# Mutating a minibinder against a DUF5615 protein

The target was a DUF5615 domain-containing protein from the Patescibacteria group.

Target sequence: MAPKRRRYRFKLLLDENFPSRKKLVRLNNRYDVKHITEDVGLSGISDAKVCAYAKKEQRILVTFNVKHFRNQHFITSSFGIIGVSTNFTNDQIDKKLSSFLSKKTPNILRRRYHYIRSD

Starting binder sequence: QDIVFSPLDQRRNNFLLDLIDRTQSSRDHAAVDFVTAKFNAFLDRVAAGEPDDAFDEDDFAFLQ

Predicted complex (target, then binder):
Amino acid sequence: MAPKRRRYRFKLLLDENFPSRKKLVRLNNRYDVKHITEDVGLSGISDAKVCAYAKKEQRILVTFNVKHFRNQHFITSSFGIIGVSTNFTNDQIDKKLSSFLSKKTPNILRRRYHYIRSD
Amino acid sequence: QDIVFSPLDQRRNNFLLDLIDRTQSSRDHAAVDFVTAKFNAFLDRVAAGEPDDAFDEDDFAFLQ
Repeated sequence: MAPKRRRYRFKLLLDENFPSRKKLVRLNNRYDVKHITEDVGLSGISDAKVCAYAKKEQRILVTFNVKHFRNQHFITSSFGIIGVSTNFTNDQIDKKLSSFLSKKTPNILRRRYHYIRSD
Repeated sequence: QDIVFSPLDQRRNNFLLDLIDRTQSSRDHAAVDFVTAKFNAFLDRVAAGEPDDAFDEDDFAFLQ
């Protein structure tokens, strides 16, 4: 019995204000997704603790608000940060983020800022 | 703690992140791409320990 892809190309961390991974079905099925409040149980925590968790777990941070993570040592030592426009519906986020990641490798994403721009 | 930013690099980091915040949802794709490329170039130079002799805030004046 062949399992679904179990060695995910990407591990993601959705910040507190991002939609639940349950609303992002395509993304959640393709990649190892955690949401900081729903899966990790951390809410109202400092940006430093979110960054520390992302680094410890080797996760790409996904957020609507990149400025919240202005700690410069995080981005240059991170597995990447992806900014997403607030202009999208959950279905649009699911499709656009999944499509973006399908064309990338972890090496291209790490230590950089990437964005999913508005149409 | 991997990199210690100079006070100048910290100011540049904050300036670029402010621009990203103001342009991230813009439909002006050229502006969004420009700021993103400049931010990543800045991050690459910092990670390499290289000075950013060409950094000039006036290059971003068209973004208001």

All structures and effects on binding here are a prediction model's estimates, presumably reasonable but never measured.

## Trial 1

Mutating the binder's isoleucine 3 to methionine, phenylalanine 5 to leucine and glutamine 24 to arginine left predicted binding essentially unchanged. In the first helix, Gln24 had hydrogen-bonded to the target backbone at Phe64 and Val84. Arg24 kept the first bond and reached target Asn65 and Tyr115. In the N-terminal loop, Met3 only grazed target Thr76, where isoleucine had packed, and position 5 shifted from target Gln72 to His73. Gains and losses may have cancelled, and the starting design remained the parent sequence.

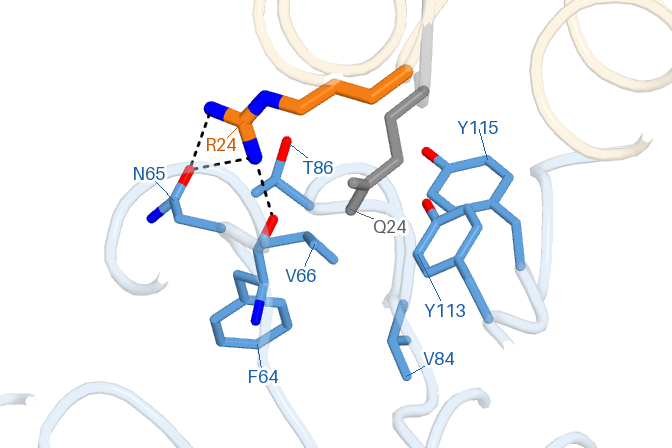
Glutamine 24 to arginine, with the old side chain gray, the new one orange and target residues, including Phe64, Asn65 and Tyr115, blue. In every panel, a dashed line is a polar contact in that particular model; the text goes by what most predictions agree on, which may be fewer bonds.

## Trial 2

The calculation disfavored aspartate 21 to glutamine, serine 25 to threonine and aspartate 33 to leucine. The aspartates, one on each helix, had formed salt bridges with target Lys67 and Arg117, while the Ser25 backbone bonded to target Asn87. The variant could not be placed reliably, plausibly because two basic target residues had lost their acidic partners.

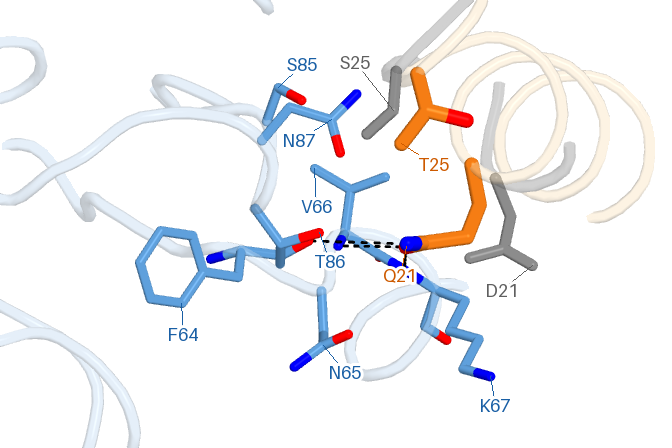
Aspartate 21 to glutamine and serine 25 to threonine, with target Lys67 and Asn87.

## Trial 3

Together, aspartate 2 to tryptophan, threonine 36 to methionine and asparagine 40 to aspartate were predicted to impair binding severely. Asp2 had paired with target Lys55. On the second helix, Thr36 had rested against target Tyr113, and Asn40 had bonded to that tyrosine's backbone while touching target Arg112. No trustworthy pose emerged, but tryptophan cannot make a salt bridge and aspartate lacks asparagine's hydrogen-bond donor, so either loss could have contributed.

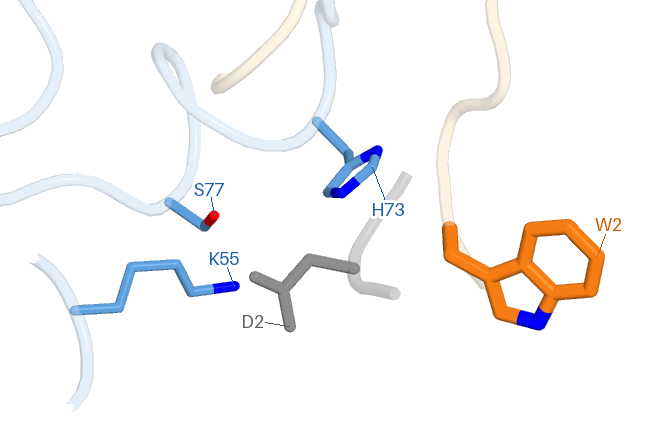
Aspartate 2 to tryptophan, laid onto the earlier design's pose, with target Lys55, His73 and Ser77.

## Trial 4

Asparagine 13 to leucine, leucine 17 to tryptophan and histidine 29 to aspartate were expected to enhance affinity, and this variant became the parent sequence. Leu17, on the first helix, had touched only target Arg70, whereas the broad indole of Trp17 also covered target Val66, Ile75 and Tyr113, a largely hydrophobic patch suited to an aromatic ring. On the second helix, Asp29 exchanged histidine's contacts with target Ser118 and Asp119 for a salt bridge to target Arg117.

Leu13 gave up a hydrogen bond to the target Arg70 backbone, but binder Asp18 gained a salt bridge to that arginine. Binder Gln24 lost its bond to target Phe64 and made one to Tyr113. Wider packing and better charge pairing probably both helped, though their contributions were not separated.

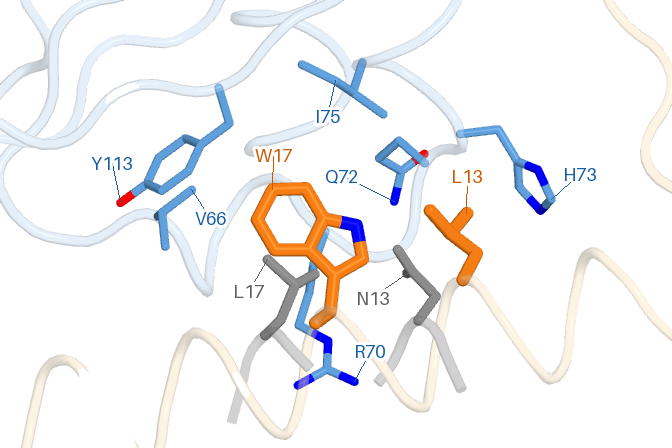
Leucine 17 to tryptophan and asparagine 13 to leucine, with target Val66, Arg70, Ile75 and Tyr113.

## Trial 5

With aspartate 18 to glutamate, isoleucine 20 to glutamate and glutamine 24 to tryptophan, the modelled interface deteriorated sharply. In the parent sequence, Asp18 paired with target Arg70, Ile20 lay against target Tyr113, and Gln24 touched both that tyrosine and target Tyr115. The variant's position was uncertain. A charge at a packing position and a bulky ring in place of a hydrogen-bonding amide seemed likelier causes than the longer acid at 18.

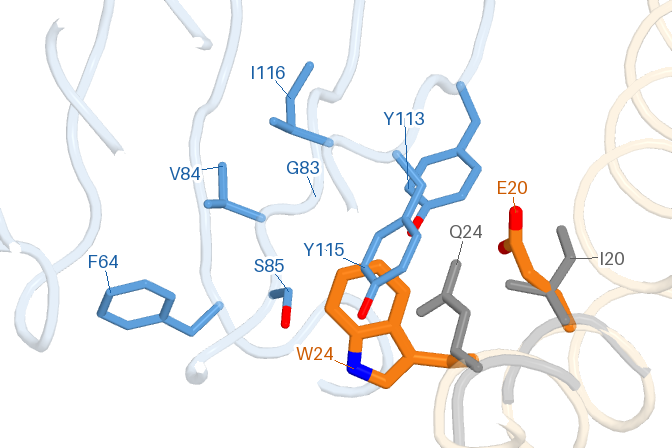
Glutamine 24 to tryptophan and isoleucine 20 to glutamate, overlaid on the earlier design's pose, with target Tyr113 and Tyr115.

## Trial 6

Glutamine 1 to tryptophan, aspartate 18 to lysine and leucine 43 to phenylalanine were strongly disfavored by the calculation. Gln1 had scarcely met the target, but Asp18 had paired with target Arg70 and Leu43 had packed against target Ile75. Charge reversal beside the arginine may have caused repulsion, and phenylalanine may have fitted poorly, although there was no dependable pose in which to check either idea.

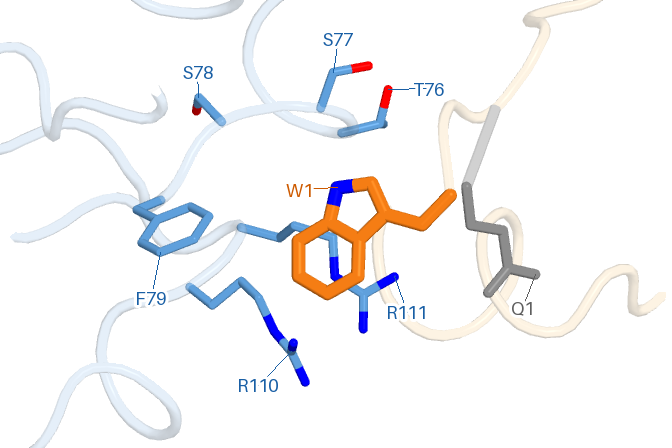
Glutamine 1 to tryptophan, with target Thr76, Ser77 and Arg111.

## Trial 7

Changing asparagine 14 to leucine, aspartate 29 to arginine and lysine 38 to arginine was predicted to diminish binding greatly. Arg29 still lay against target Arg117, but the salt bridge had become a meeting of two positive charges, a likely penalty. Position 14 lost its backbone hydrogen bond to target Arg70, and binder Gln24 let go of target Tyr113. Position 38 had no consistent contact with either side chain.

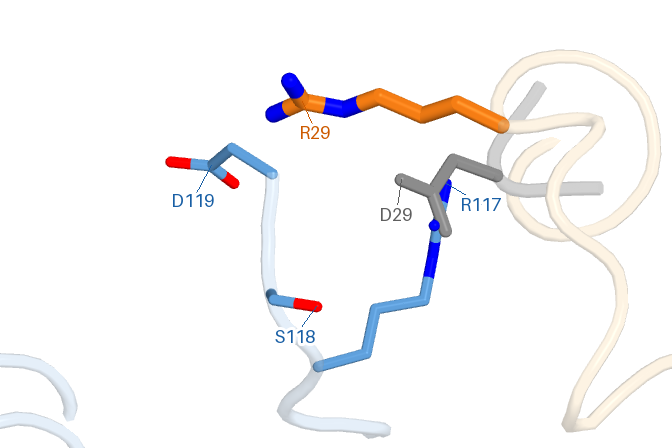
Aspartate 29 to arginine, with target Arg117, Ser118 and Asp119.

## Trial 8

Aspartate 18 to serine, arginine 27 to glycine and aspartate 29 to histidine were expected to reduce affinity. Ser18 only brushed target Arg70, and Gly27, in the loop between the helices, lost arginine's hydrogen bond to target Asn87. His29 recovered its original contacts and hydrogen-bonded to target Arg117, but that apparently did not make up for the missing loop contact and two lost salt bridges.

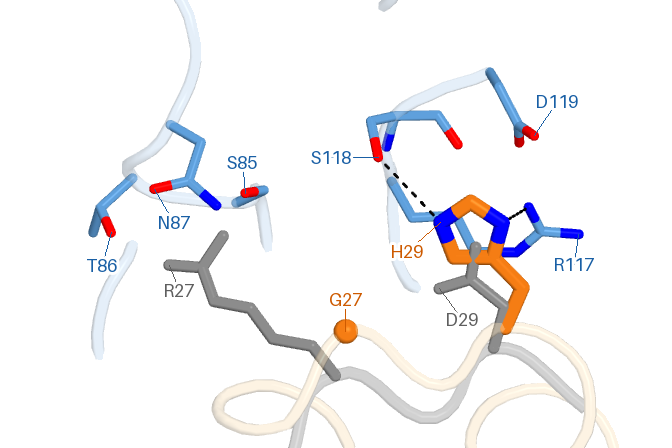
Aspartate 29 to histidine and arginine 27 to glycine, with target Asn87, Arg117 and Ser118.

## Trial 9

This trial combined aspartate 21 to isoleucine, glutamine 24 to tyrosine, aspartate 29 to tryptophan and aspartate 33 to tyrosine, and the modelled interface deteriorated badly. In the parent sequence, Asp21 paired with target Arg70, both Asp29 and Asp33 with target Arg117, and Gln24 hydrogen-bonded to target Tyr113. The model found no convincing arrangement for the variant, suggesting that bulky neutral side chains were poor substitutes along this basic surface.

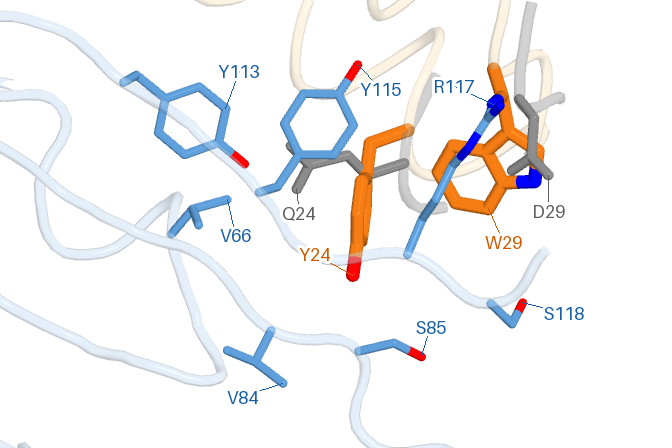
Glutamine 24 to tyrosine and aspartate 29 to tryptophan, with target Tyr113, Tyr115 and Arg117.

## Trial 10

Leucine 13 to tryptophan, aspartate 29 to alanine and phenylalanine 39 to glutamine were predicted to impair binding heavily. Leu13 had no stable contact to lose, but alanine could not keep Asp29's salt bridge to target Arg117, and glutamine replaced a ring that had leaned on target Tyr113. Those losses offered a reasonable explanation, though the variant's binding mode remained unresolved.

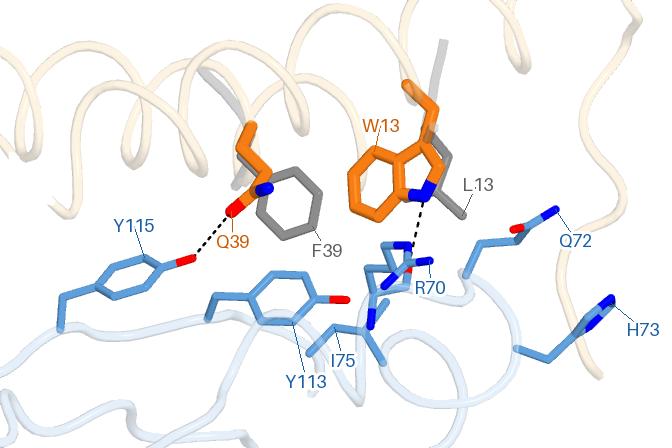
Leucine 13 to tryptophan and phenylalanine 39 to glutamine, with target His73, Ile75 and Tyr113.

## Trial 11

The combination of isoleucine 3 to alanine, asparagine 14 to arginine and aspartate 29 to arginine was disfavored by the calculation. Ala3 no longer reached target Thr76, position 14 lost its bond to target Arg70, and Arg29 touched target Arg117 without a salt bridge. Binder Asp2 picked up target His73, but Gln24 again parted from target Tyr113. The resemblance to trial 7 was suggestive, although both trials changed positions 14 and 29 together.

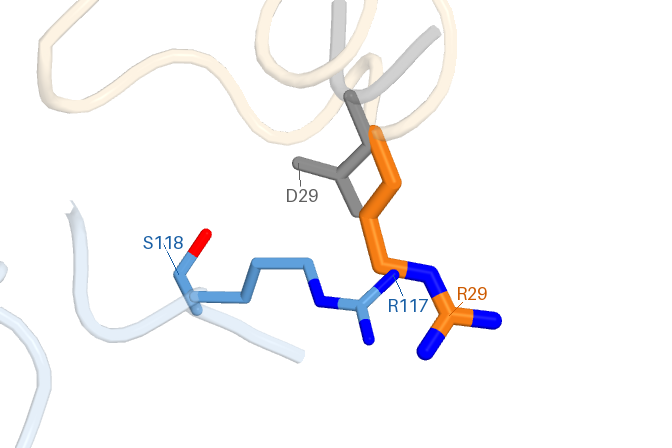
Aspartate 29 to arginine, with target Arg117 and Ser118.

## Trial 12

Mutating asparagine 14 to aspartate, tryptophan 17 to aspartate, glutamine 24 to methionine and aspartate 29 to threonine was expected to reduce affinity drastically. A small charged group replaced the indole that had covered target Val66, Ile75 and Tyr113, which was probably costly. The side chains that had hydrogen-bonded to target Tyr113 and paired with target Arg117 disappeared as well, and the binder could not be positioned with confidence.

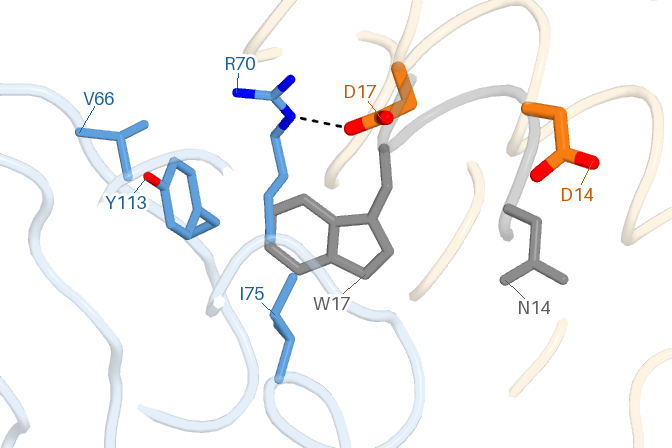
Tryptophan 17 to aspartate and asparagine 14 to aspartate, with target Val66, Arg70, Ile75 and Tyr113.

## Trial 13

Aspartate 2 to alanine, tryptophan 17 to tyrosine and arginine 27 to alanine made little difference to predicted binding, so the parent sequence was kept. Tyr17 retained target Val66 and Arg70 and added Lys67, while giving up Ile75 and Tyr113. Another aromatic ring therefore seemed acceptable here. Asp2 had no persistent contact in this parent sequence. Ala27 lost the bond to target Asn87, perhaps offset by new hydrogen bonds between binder Asp29 and target Ser118.

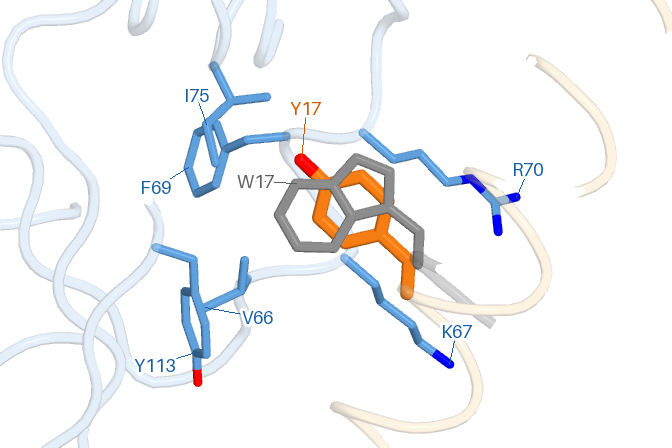
Tryptophan 17 to tyrosine, with target Val66, Lys67, Arg70 and Tyr113.

## Trial 14

After mutation of isoleucine 3 to alanine, aspartate 29 to leucine, aspartate 33 to asparagine and phenylalanine 39 to valine, the modelled interface deteriorated greatly. Both acids that had paired with target Arg117 were gone, and smaller side chains replaced those that had met target Thr76 and Tyr113. With no reliable pose to inspect, the loss of charge pairing and packing could only be inferred as the cause.

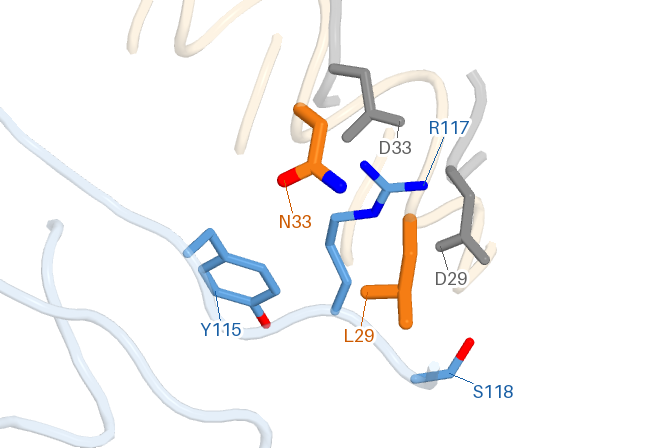
Aspartate 29 to leucine and aspartate 33 to asparagine, with target Tyr115, Arg117 and Ser118.

## Trial 15

Phenylalanine 5 to isoleucine, arginine 27 to histidine and aspartate 44 to leucine were predicted to diminish binding. Position 5 moved from target Thr76 to Gln72 and His73, and His27 preserved the hydrogen bond to target Asn87. The clearest loss was on the second helix, where Leu44 merely skimmed target Arg112, formerly Asp44's salt-bridge partner. That may have outweighed new hydrogen bonds from binder Asn14 and Asp29 to target Gln72 and Ser118, respectively.

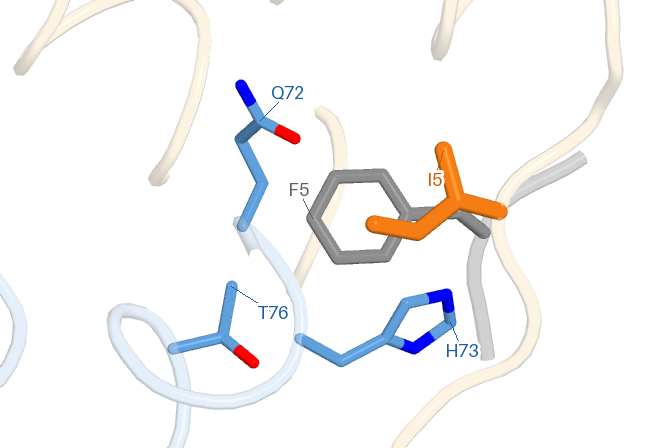
Phenylalanine 5 to isoleucine, with target Gln72, His73 and Thr76.

## Trial 16

Isoleucine 3 to glutamine, aspartate 9 to leucine, isoleucine 20 to leucine and valine 32 to threonine were predicted to boost binding, and all four were carried forward. Leu20 and Thr32 packed against target Tyr113 and Tyr115, as their predecessors had. Gln3 lost target Thr76, and position 9 had no lasting contact before or after.

Elsewhere, binder Gln10, Leu13 and Asn14 gained packing against target Asn71, His73 and Arg70, respectively, while binder Phe5, Trp17 and Gln24 each lost a packing contact. The first helix may have settled differently, but the mutated residues' own contacts did not explain the gain.

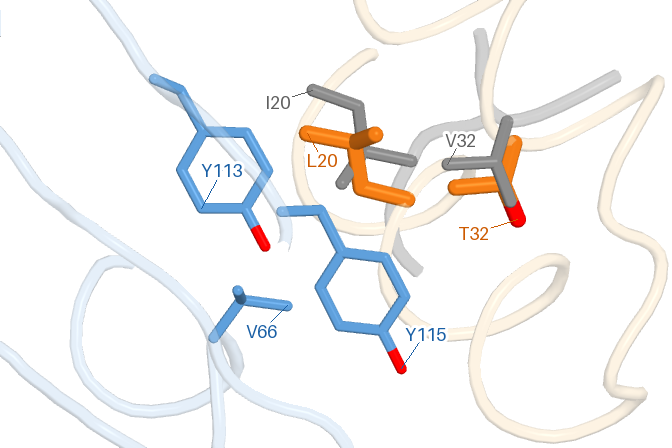
Isoleucine 20 to leucine and valine 32 to threonine, with target Val66, Tyr113 and Tyr115.

## The final design

The best design came from trial 16 and also carried the mutations of trial 4. The calculation strongly favored it over the start and modelled its interface with confidence.

Final binder sequence: QDQVFSPLLQRRLNFLWDLLDRTQSSRDDAATDFVTAKFNAFLDRVAAGEPDDAFDEDDFAFLQ

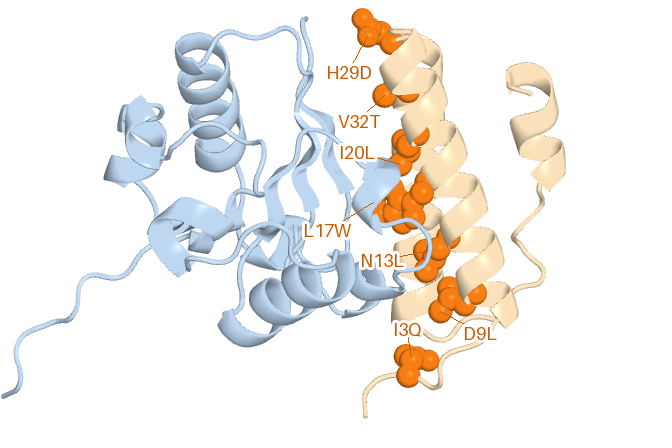
The whole final complex, with the target pale blue, the binder pale orange and side chains that differ from the start as orange spheres.

## What this target wants from a binder

The predictions favored a hydrophobic center bordered by acids, although mutations always came in groups, so each position's role is an inference. In the final model, binder Trp17 covered target Val66, Phe69, Ile75, Ile81 and Tyr113, and tyrosine appeared tolerable in its place. Binder Leu20, Phe39 and Leu43 completed the nonpolar packing around target Tyr113 and Ile75, with the small Thr32 against target Tyr115.

Around this center, the favored design paired binder Asp18 with target Arg70, Asp21 with Lys67, Asp29 and Asp33 with Arg117, and Asp44 with Arg112. Amides suited binder positions 24 and 40, both hydrogen-bonding to target Tyr113, though arginine was also tolerated at 24. The binder's loop positions 2, 3, 5 and 27 appeared more forgiving.

The predictions argued against neutralizing or reversing those helical acids, putting charged or polar residues at 17, 20 or 39 in place of their nonpolar bulk, shrinking Phe39, and placing a large aromatic ring at 24.